Side-chain replacements in a minibinder directed at an HTH cro/C1-type domain

The starting design is a helical minibinder of 90 residues, modelled with its second helix lying against the target, an HTH cro/C1-type domain-containing protein from Erysipelotrichales. All structures and binding outcomes described here come from computation, with no experimental measurement behind them.

Starting design: GFFEALQEVARSLPSPAEREDALLFVEAMRPNVARIDEARAARARGEISAAEFRRQLEGQLRILEGLFVPPALAPVVEEEMARLRRELAQ

Target: MYLQKNFNYLKKKNNLTYRDIRSFLKCGTETINIVSNGDQNNVRIEIVVKLAELLNVSLDELVKIDLENLEKNT

Computed backbone of the complex, before any changes:
């Protein structure tokens, strides 16, 4: 599962701040911890859906594909 | 320590927007730093194996290496990564 890696990669690529993430997700630092540097298996599906929307990727791309590695190899 | 250094730098930032972003990063890191601090204490007390302690350090290093770090905090995070690498080299 690549949620955490892809979150950090896409956040950097899109110049999003942690403030932007908080505002869009309407979340606190616990959710930010989980998606950025915590146990990504504990994330609620609602958050993953919102992240896919914010980051303009499909759920499949966000979770199942190492997007940074794919870009480097294409 | 590492968490306190992050807080000190974040709180000192003159831009309110940059300061708030850095403080969100710092608070999001609190659980990870607490886990490592407890792992160090447990290892010193002989409550966890050297192998388990090493796994905790490696996990934290990988997390830090993969994070997008607010630029003002980057030197603090780089120093912590260097410290972790030195410990893992023991």
């Amino acid at each position: 599962m690549y949620l955490q890696k892809n979150f950090n990669y896409l956040k950097k690529k899109n110049n999003l701040t942690y403030r932007d993430i908080r505002s869009f997700l309407k979340c606190g630092t616990e959710t930010i911890n989980i998606v950025s540097n915590g146990d990504q298996n504990n994330v609620r599906i609602e958050i993953v859906v919102k992240l896919a929307e914010l980051l303009n990727v499909s759920l499949d791309e966000l979770v199942k594909i190492d997007l940074e590695n794919l870009e480097k190899n294409t | 320590g590492f968490f306190e250094a992050l807080q000190e730098v974040a709180r000192s930032l003159p831009s309110p927007a940059e300061r708030e972003d850095a403080l969100l990063f710092v608070e999001a890191m609190r659980p990870n730093v607490a886990r490592i601090d407890e792992a160090r204490a447990a290892r010193a007390r002989g409550e966890i194996s050297a192998a388990e302690f090493r796994r905790q350090l490696e996990g934290q290093l990988r997390i830090l290496e993969g994070l997008f770090v607010p630029p003002a905090l980057a030197p603090v995070v780089e120093e912590e990564m260097a410290r972790l690498r030195r410990e893992l080299a023991q």

At one end of binder helix 2, Glu20 forms salt bridges with target Arg19 and Arg22, while Asp21 hydrogen-bonds to the target backbone at Tyr18 and Arg19. Binder Leu24 and Phe25 rest against target Tyr18. Further along, binder Glu27, Ala28, Pro31 and Asn32 follow a surface formed by target Thr29, Ile32, Asn33 and Asn37. Binder Ile63 in helix 3, together with Leu67, Phe68 and Pro70 in the following loop, completes the interface.

1. Mutant L24K, in helix 2, ranks far worse than the starting design, which remains the incumbent. Binder Leu24 lies against target Tyr18, Arg19 and Arg22, whereas the lysine mutant cannot be placed reliably on the target. Leucine probably suits the aromatic ring and the aliphatic stems of the arginines, while lysine would bring a positive charge into an already positive patch.

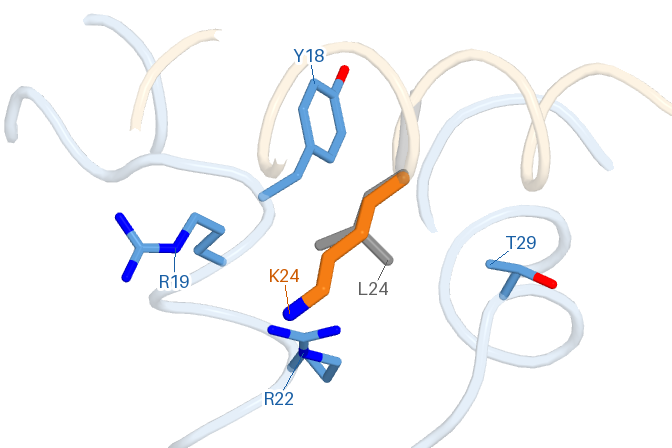
L24K overlaid on the earlier pose near target Tyr18, Arg19 and Arg22, with the old side chain gray, the new one orange and target residues blue. Dashes in these pictures mark polar contacts in a single prediction; a bond that most other predictions lack is treated as absent in the text.

2. Replacement I63G, in helix 3, is computed to be favorable, and this mutant becomes the incumbent. Binder Ile63 rests on target Asn37, which glycine only grazes, and binder Phe68 gains contact with target Tyr18. Removing a bulky nonpolar group beside a polar amide may let the neighboring binder loop settle more comfortably.

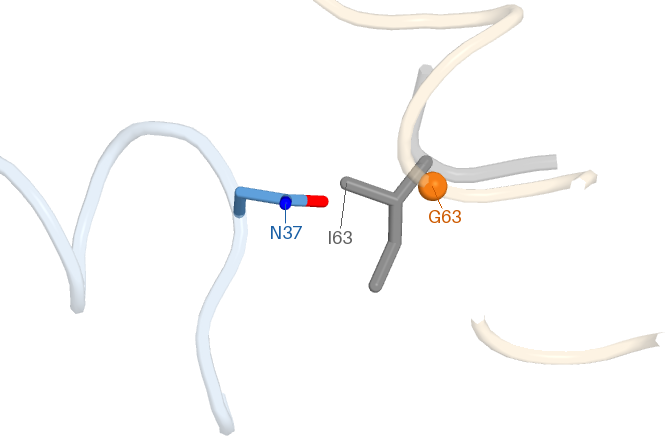
I63G beside target Asn37.

3. The loop mutant P70F is far inferior by the score and is not retained. Binder Pro70 contacts target Tyr18, but with phenylalanine no dependable complex emerges. Proline restricts the backbone, so the replacement may loosen the loop, or the larger ring may simply lack room beside the tyrosine.

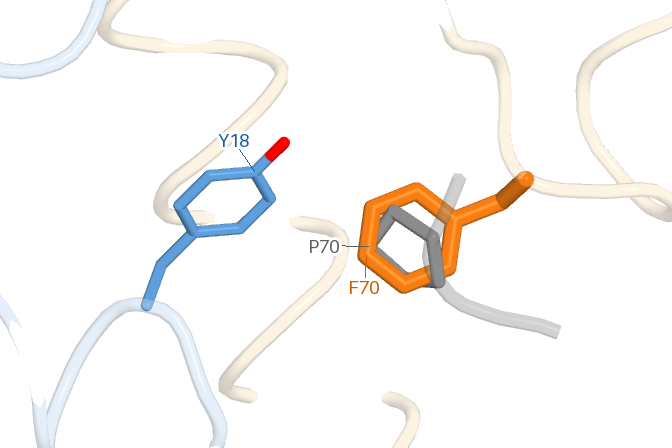
P70F beside target Tyr18.

4. In helix 2, N32V is predicted to impair binding severely, and the incumbent stands. Binder Asn32 hydrogen-bonds to target Asn33 and to the backbone of target Asn37. The mutant's placement is uncertain, but valine has no side-chain donor or acceptor, which suggests that this polar part of the target needs a hydrogen-bonding partner.

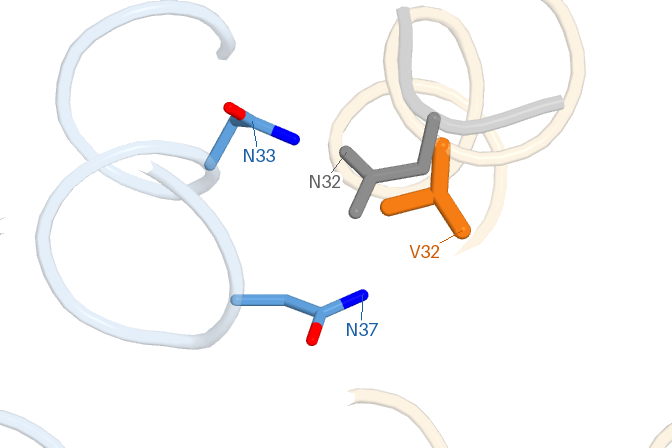
N32V superimposed on the earlier pose, with target Asn33 and Asn37.

5. Mutant D21S, also in helix 2, underperforms greatly in silico and is dropped. Binder Asp21 sits against target Thr17, Tyr18 and Arg19 and bonds to the backbone of the latter two, at the start of a target helix. A carboxylate is well suited to the exposed amides at such a helix end. Serine is probably too short and lacks the helpful charge, and the mutant has no well-defined binding mode.

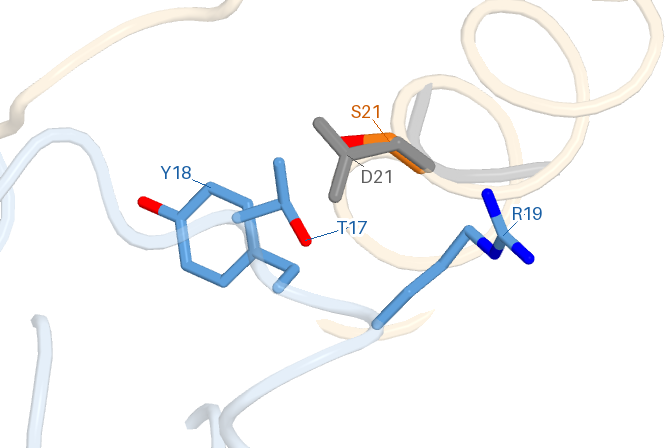
D21S laid onto the earlier pose, with target Thr17, Tyr18 and Arg19.

6. The loop replacement L67Y is computed to be strongly unfavorable, so leucine stays. Binder Leu67 lies over target Ser36 and Asn37, and the tyrosine mutant yields no trustworthy arrangement. A long, rigid aromatic side chain may not fit the space that leucine occupies.

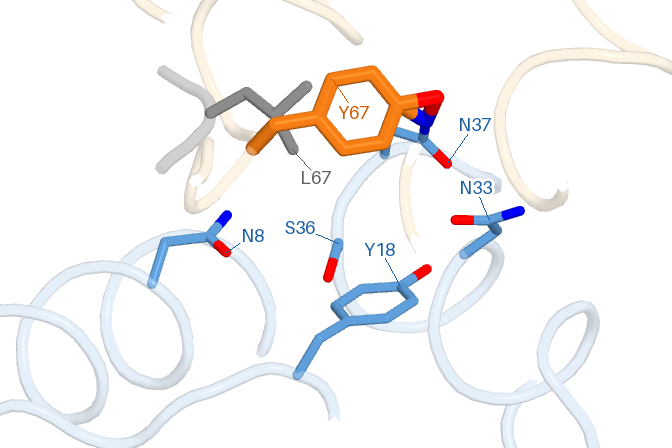
L67Y among target Asn8, Tyr18, Asn33, Ser36 and Asn37.

7. With L24V, the design ranks far worse, and the incumbent is unchanged. The contacts of binder Leu24 with target Tyr18, Arg19 and Arg22 give way to an uncertain placement. Valine is nonpolar but shorter, branched near the backbone and less favorable in a helix, so hydrophobicity alone appears insufficient here.

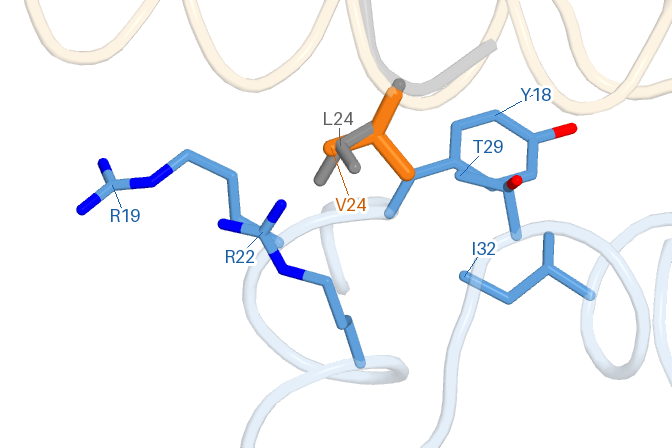
L24V with target Tyr18, Arg19, Arg22, Thr29 and Ile32.

8. The combination of E20F, D21I and F68E is far inferior by the score and is discarded. In the incumbent, binder Glu20 pairs with target Arg19 and Arg22, binder Asp21 bonds to the target backbone, and binder Phe68 touches target Lys11, Lys12 and Tyr18. The mutant cannot be positioned with confidence. Losing the helix 2 carboxylates opposite a basic surface is a plausible cause, although the individual effects cannot be separated.

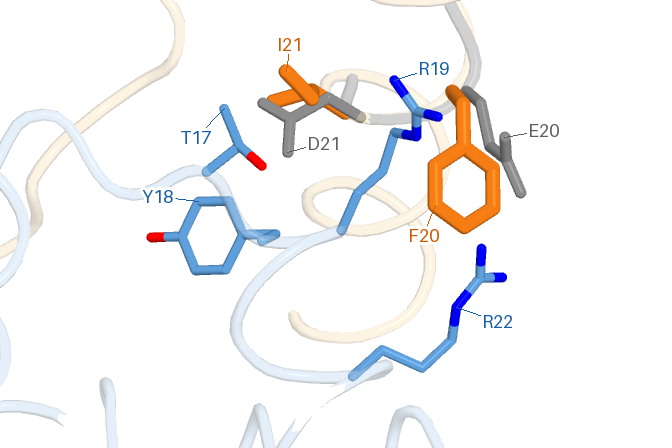
E20F and D21I overlaid on the earlier pose, with target Thr17, Tyr18, Arg19 and Arg22.

9. Mutant L24G underperforms by a wide margin in silico, and leucine is kept. Glycine leaves no side chain to cover target Tyr18, Arg19 and Arg22, and no reliable complex is obtained. It may also destabilize helix 2. Together with the lysine and valine mutants, this suggests that both the reach and the nonpolar character of leucine matter.

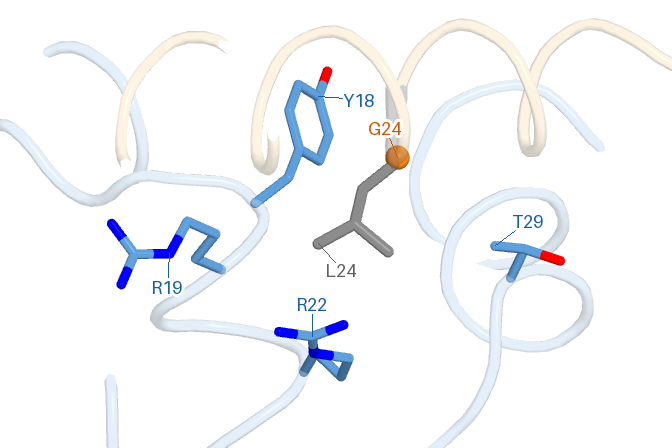
L24G superimposed on the earlier pose, with target Tyr18, Arg19, Arg22 and Thr29.

10. In the loop, F68D is predicted to improve binding greatly, and it joins I63G in the new incumbent. Binder Asp68 preserves the hydrogen bonds from its backbone to target Asn8 and Tyr18 and still lies against target Lys11 and Lys12. It gives up the phenylalanine's packing against target Tyr18 and gains a salt bridge with target Lys11. Complementary charge seems more valuable than aromatic bulk beside these lysines.

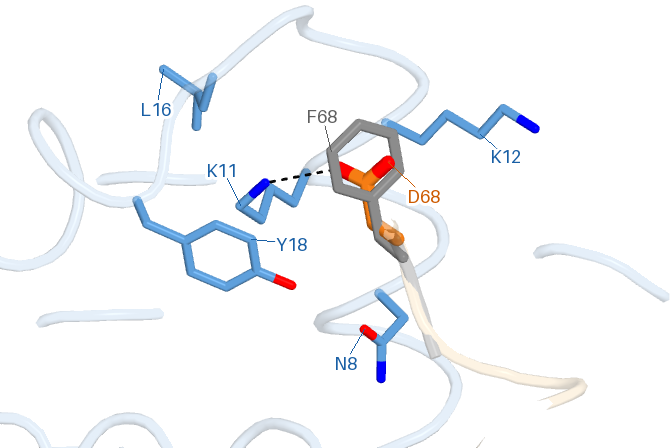
F68D with target Asn8, Lys11, Lys12, Leu16 and Tyr18.

11. A mutant bearing E8R, A28I and E79R ranks about level with the incumbent and is not adopted. Binder positions 8 and 79, in helices 1 and 4, make no persistent target contact before or after replacement. In helix 2, Ile28 retains the contacts of alanine with target Ile32 and Asn33 and also reaches target Tyr18 and Thr29. Binder Glu27 loses its contact with that threonine, which may offset the gain.

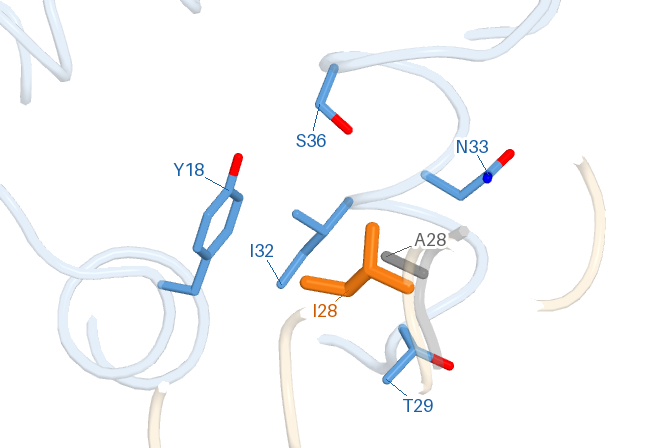
A28I with target Tyr18, Thr29, Ile32, Asn33 and Ser36.

12. Replacement D21E is computed to be highly unfavorable, and the incumbent holds. Like aspartate, binder Glu21 bonds to the backbone of target Tyr18 and Arg19, and it adds a salt bridge with Arg19. However, binder Glu20 loses its own bridge to that arginine, and binder Leu24 parts from target Arg22. Binder Ala28 trades target Ile32 for Tyr18, and the binder backbone gains hydrogen bonds to target Asn33 and Asn37. In this sequence context, the extra methylene may shift helix 2 into a poorer fit.

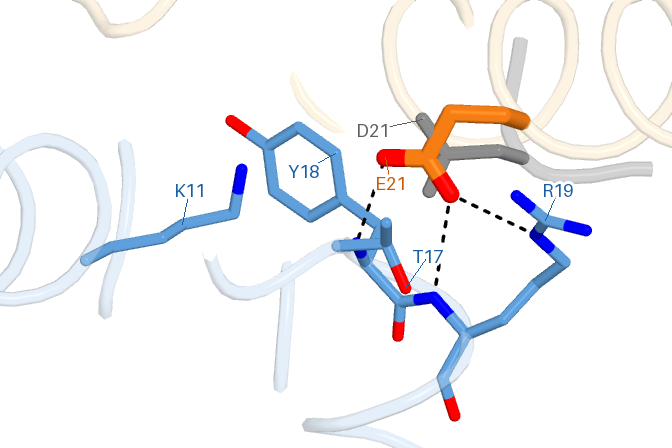
D21E with target Lys11, Thr17, Tyr18 and Arg19.

13. On its own, A28I is comparable to the incumbent by the score and is not taken up. Binder Ile28 again adds target Tyr18 and Thr29 to the contacts made by alanine. Meanwhile, binder Glu27 leaves target Thr29, and binder Glu20 loses its salt bridge with target Arg22. The site appears to accommodate a larger nonpolar side chain, with gains and losses roughly cancelling.

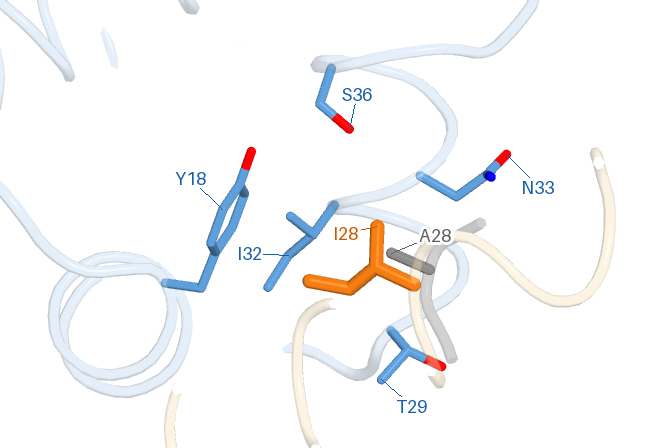
A28I facing target Tyr18, Thr29, Ile32, Asn33 and Ser36.

14. Together, L24V, G63S and L64M are predicted to impair binding substantially, and none is kept. Binder Val24 touches target Tyr18 and Arg22 but lacks leucine's contact with Arg19. In helix 3, Ser63 only brushes target Asn37, as glycine does, and Met64 loses the marginal contact that leucine has there. Binder Asn32 gains a hydrogen bond to the same asparagine. Valine is the likeliest liability, given its result alone, but the other replacements may contribute.

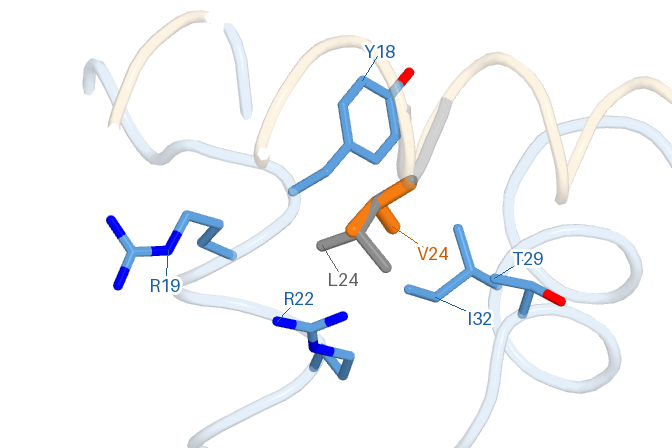
L24V beside target Tyr18, Arg19, Arg22, Thr29 and Ile32.

15. Mutant P31I, in helix 2, ranks much worse and is set aside. Binder Pro31 scarcely reaches target Asn33 in the incumbent, whereas isoleucine rests against both target Glu30 and Asn33. These added contacts do not explain the result. One possibility is that proline shapes this end of the helix in a way that isoleucine cannot.

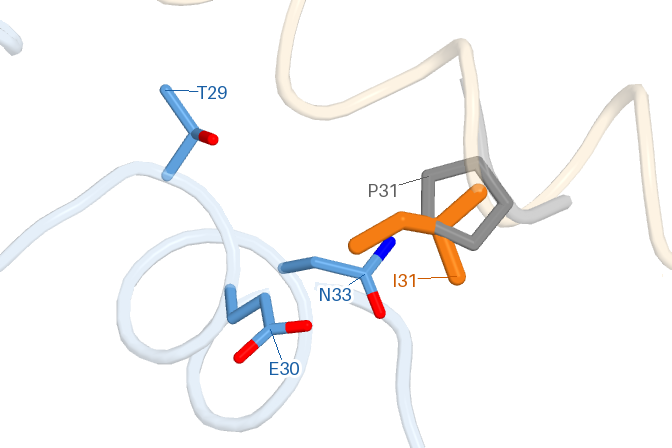
P31I with target Thr29, Glu30 and Asn33.

16. The mutant combining D21E, A28I and M29E outperforms the incumbent in silico, and all three replacements are carried forward. Binder Glu21 keeps the bonds to the target backbone and adds a salt bridge with target Arg19, while binder Ile28 extends to target Tyr18 and Thr29. Where binder Met29 merely touches target Asn37, glutamate hydrogen-bonds to it, and binder Asn32 gains a bond there too. Binder Glu27, Leu67 and Pro70 lose contact with target Thr29, Ser36 and Tyr18, respectively. Since D21E alone is highly unfavorable and A28I alone is neutral, the gain may come from M29E or from cooperation among the replacements, but M29E is not tested alone.

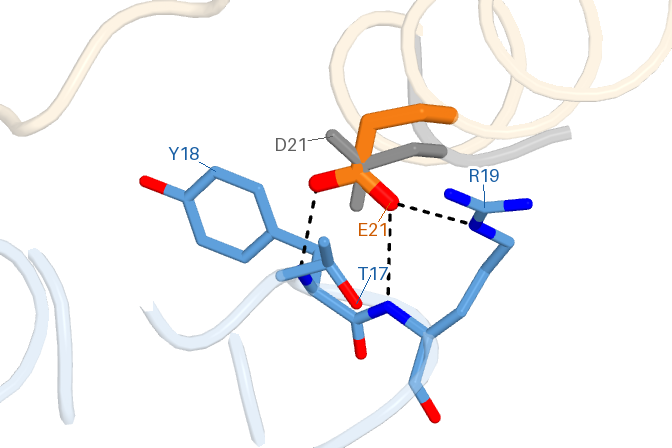
D21E beside target Thr17, Tyr18 and Arg19.

17. The loop mutant D68Y is greatly inferior by the score, so aspartate remains. Binder Asp68 pairs with target Lys11 and bonds through its backbone to target Asn8 and Tyr18. With tyrosine, the binder has no convincing position on the target. The result fits the earlier advantage of aspartate over phenylalanine and suggests a preference for a small acidic group over an aromatic ring.

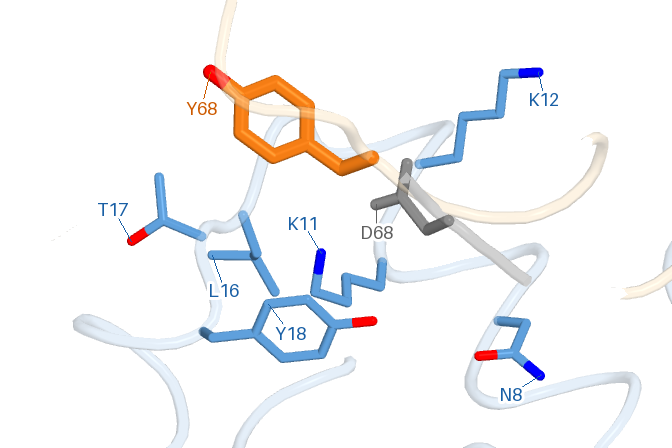
D68Y with target Asn8, Lys11, Lys12 and Tyr18.

18. The helix 2 combination I28L, E29K and N32H is computed to be very unfavorable and does not displace the incumbent. Binder Leu28 reproduces the contacts of isoleucine, but Lys29 loses glutamate's hydrogen bond to target Asn37 and hardly meets it. Binder His32 still bonds to target Asn33, yet only leans on Asn37. Binder Leu24 and Pro31 also separate from target Arg22 and Asn33, respectively. Lost hydrogen bonding around target Asn37 is a reasonable explanation, although no single replacement is isolated.

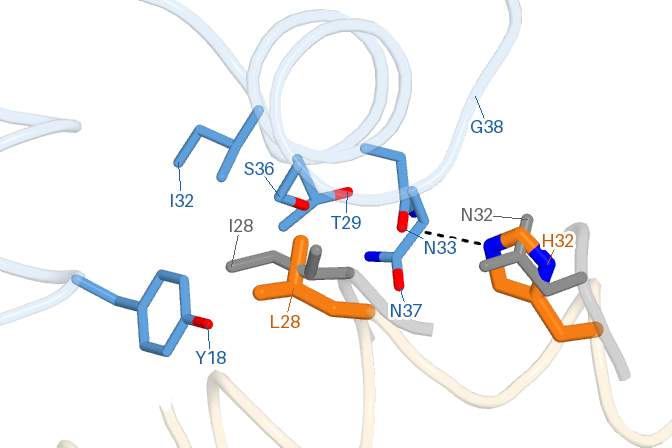
I28L and N32H with target Tyr18, Thr29, Ile32, Asn33 and Asn37.

The best design overall is mutant 16, which carries D21E, A28I, M29E, I63G and F68D. It ranks far better than the starting design, and its interface is predicted with confidence.

Final design: GFFEALQEVARSLPSPAEREEALLFVEIERPNVARIDEARAARARGEISAAEFRRQLEGQLRGLEGLDVPPALAPVVEEEMARLRRELAQ

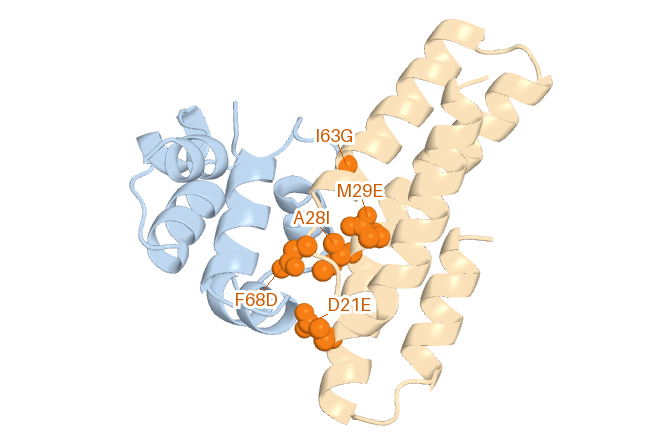
The final complex, with the target pale blue, the binder pale orange and side chains that differ from the start as orange spheres.

Against this target, the predictions favor a nonpolar center flanked by acidic and hydrogen-bonding groups. At the center, binder Leu24, Phe25 and Ile28 gather around target Tyr18. Leucine is strongly preferred to lysine, valine or glycine at position 24, whereas position 28 accepts alanine or isoleucine.

The target's basic patches favor acidic partners: binder Glu20 opposite target Arg19 and Arg22, and binder Asp68 opposite target Lys11, the latter giving the largest predicted gain from a single replacement. Binder position 21 favors a carboxylate directed at the backbone of target Tyr18 and Arg19. Aspartate serves there, while glutamate is favorable only in the mutant that also carries Ile28 and Glu29.

Around target Asn33 and Asn37, the predictions favor hydrogen bonds from binder Asn32 and, within that same combination, Glu29, with glycine preferred to isoleucine at nearby position 63. They disfavor aromatic replacements at binder loop positions 67, 68 and 70, valine at 32, serine at 21 and isoleucine in place of Pro31.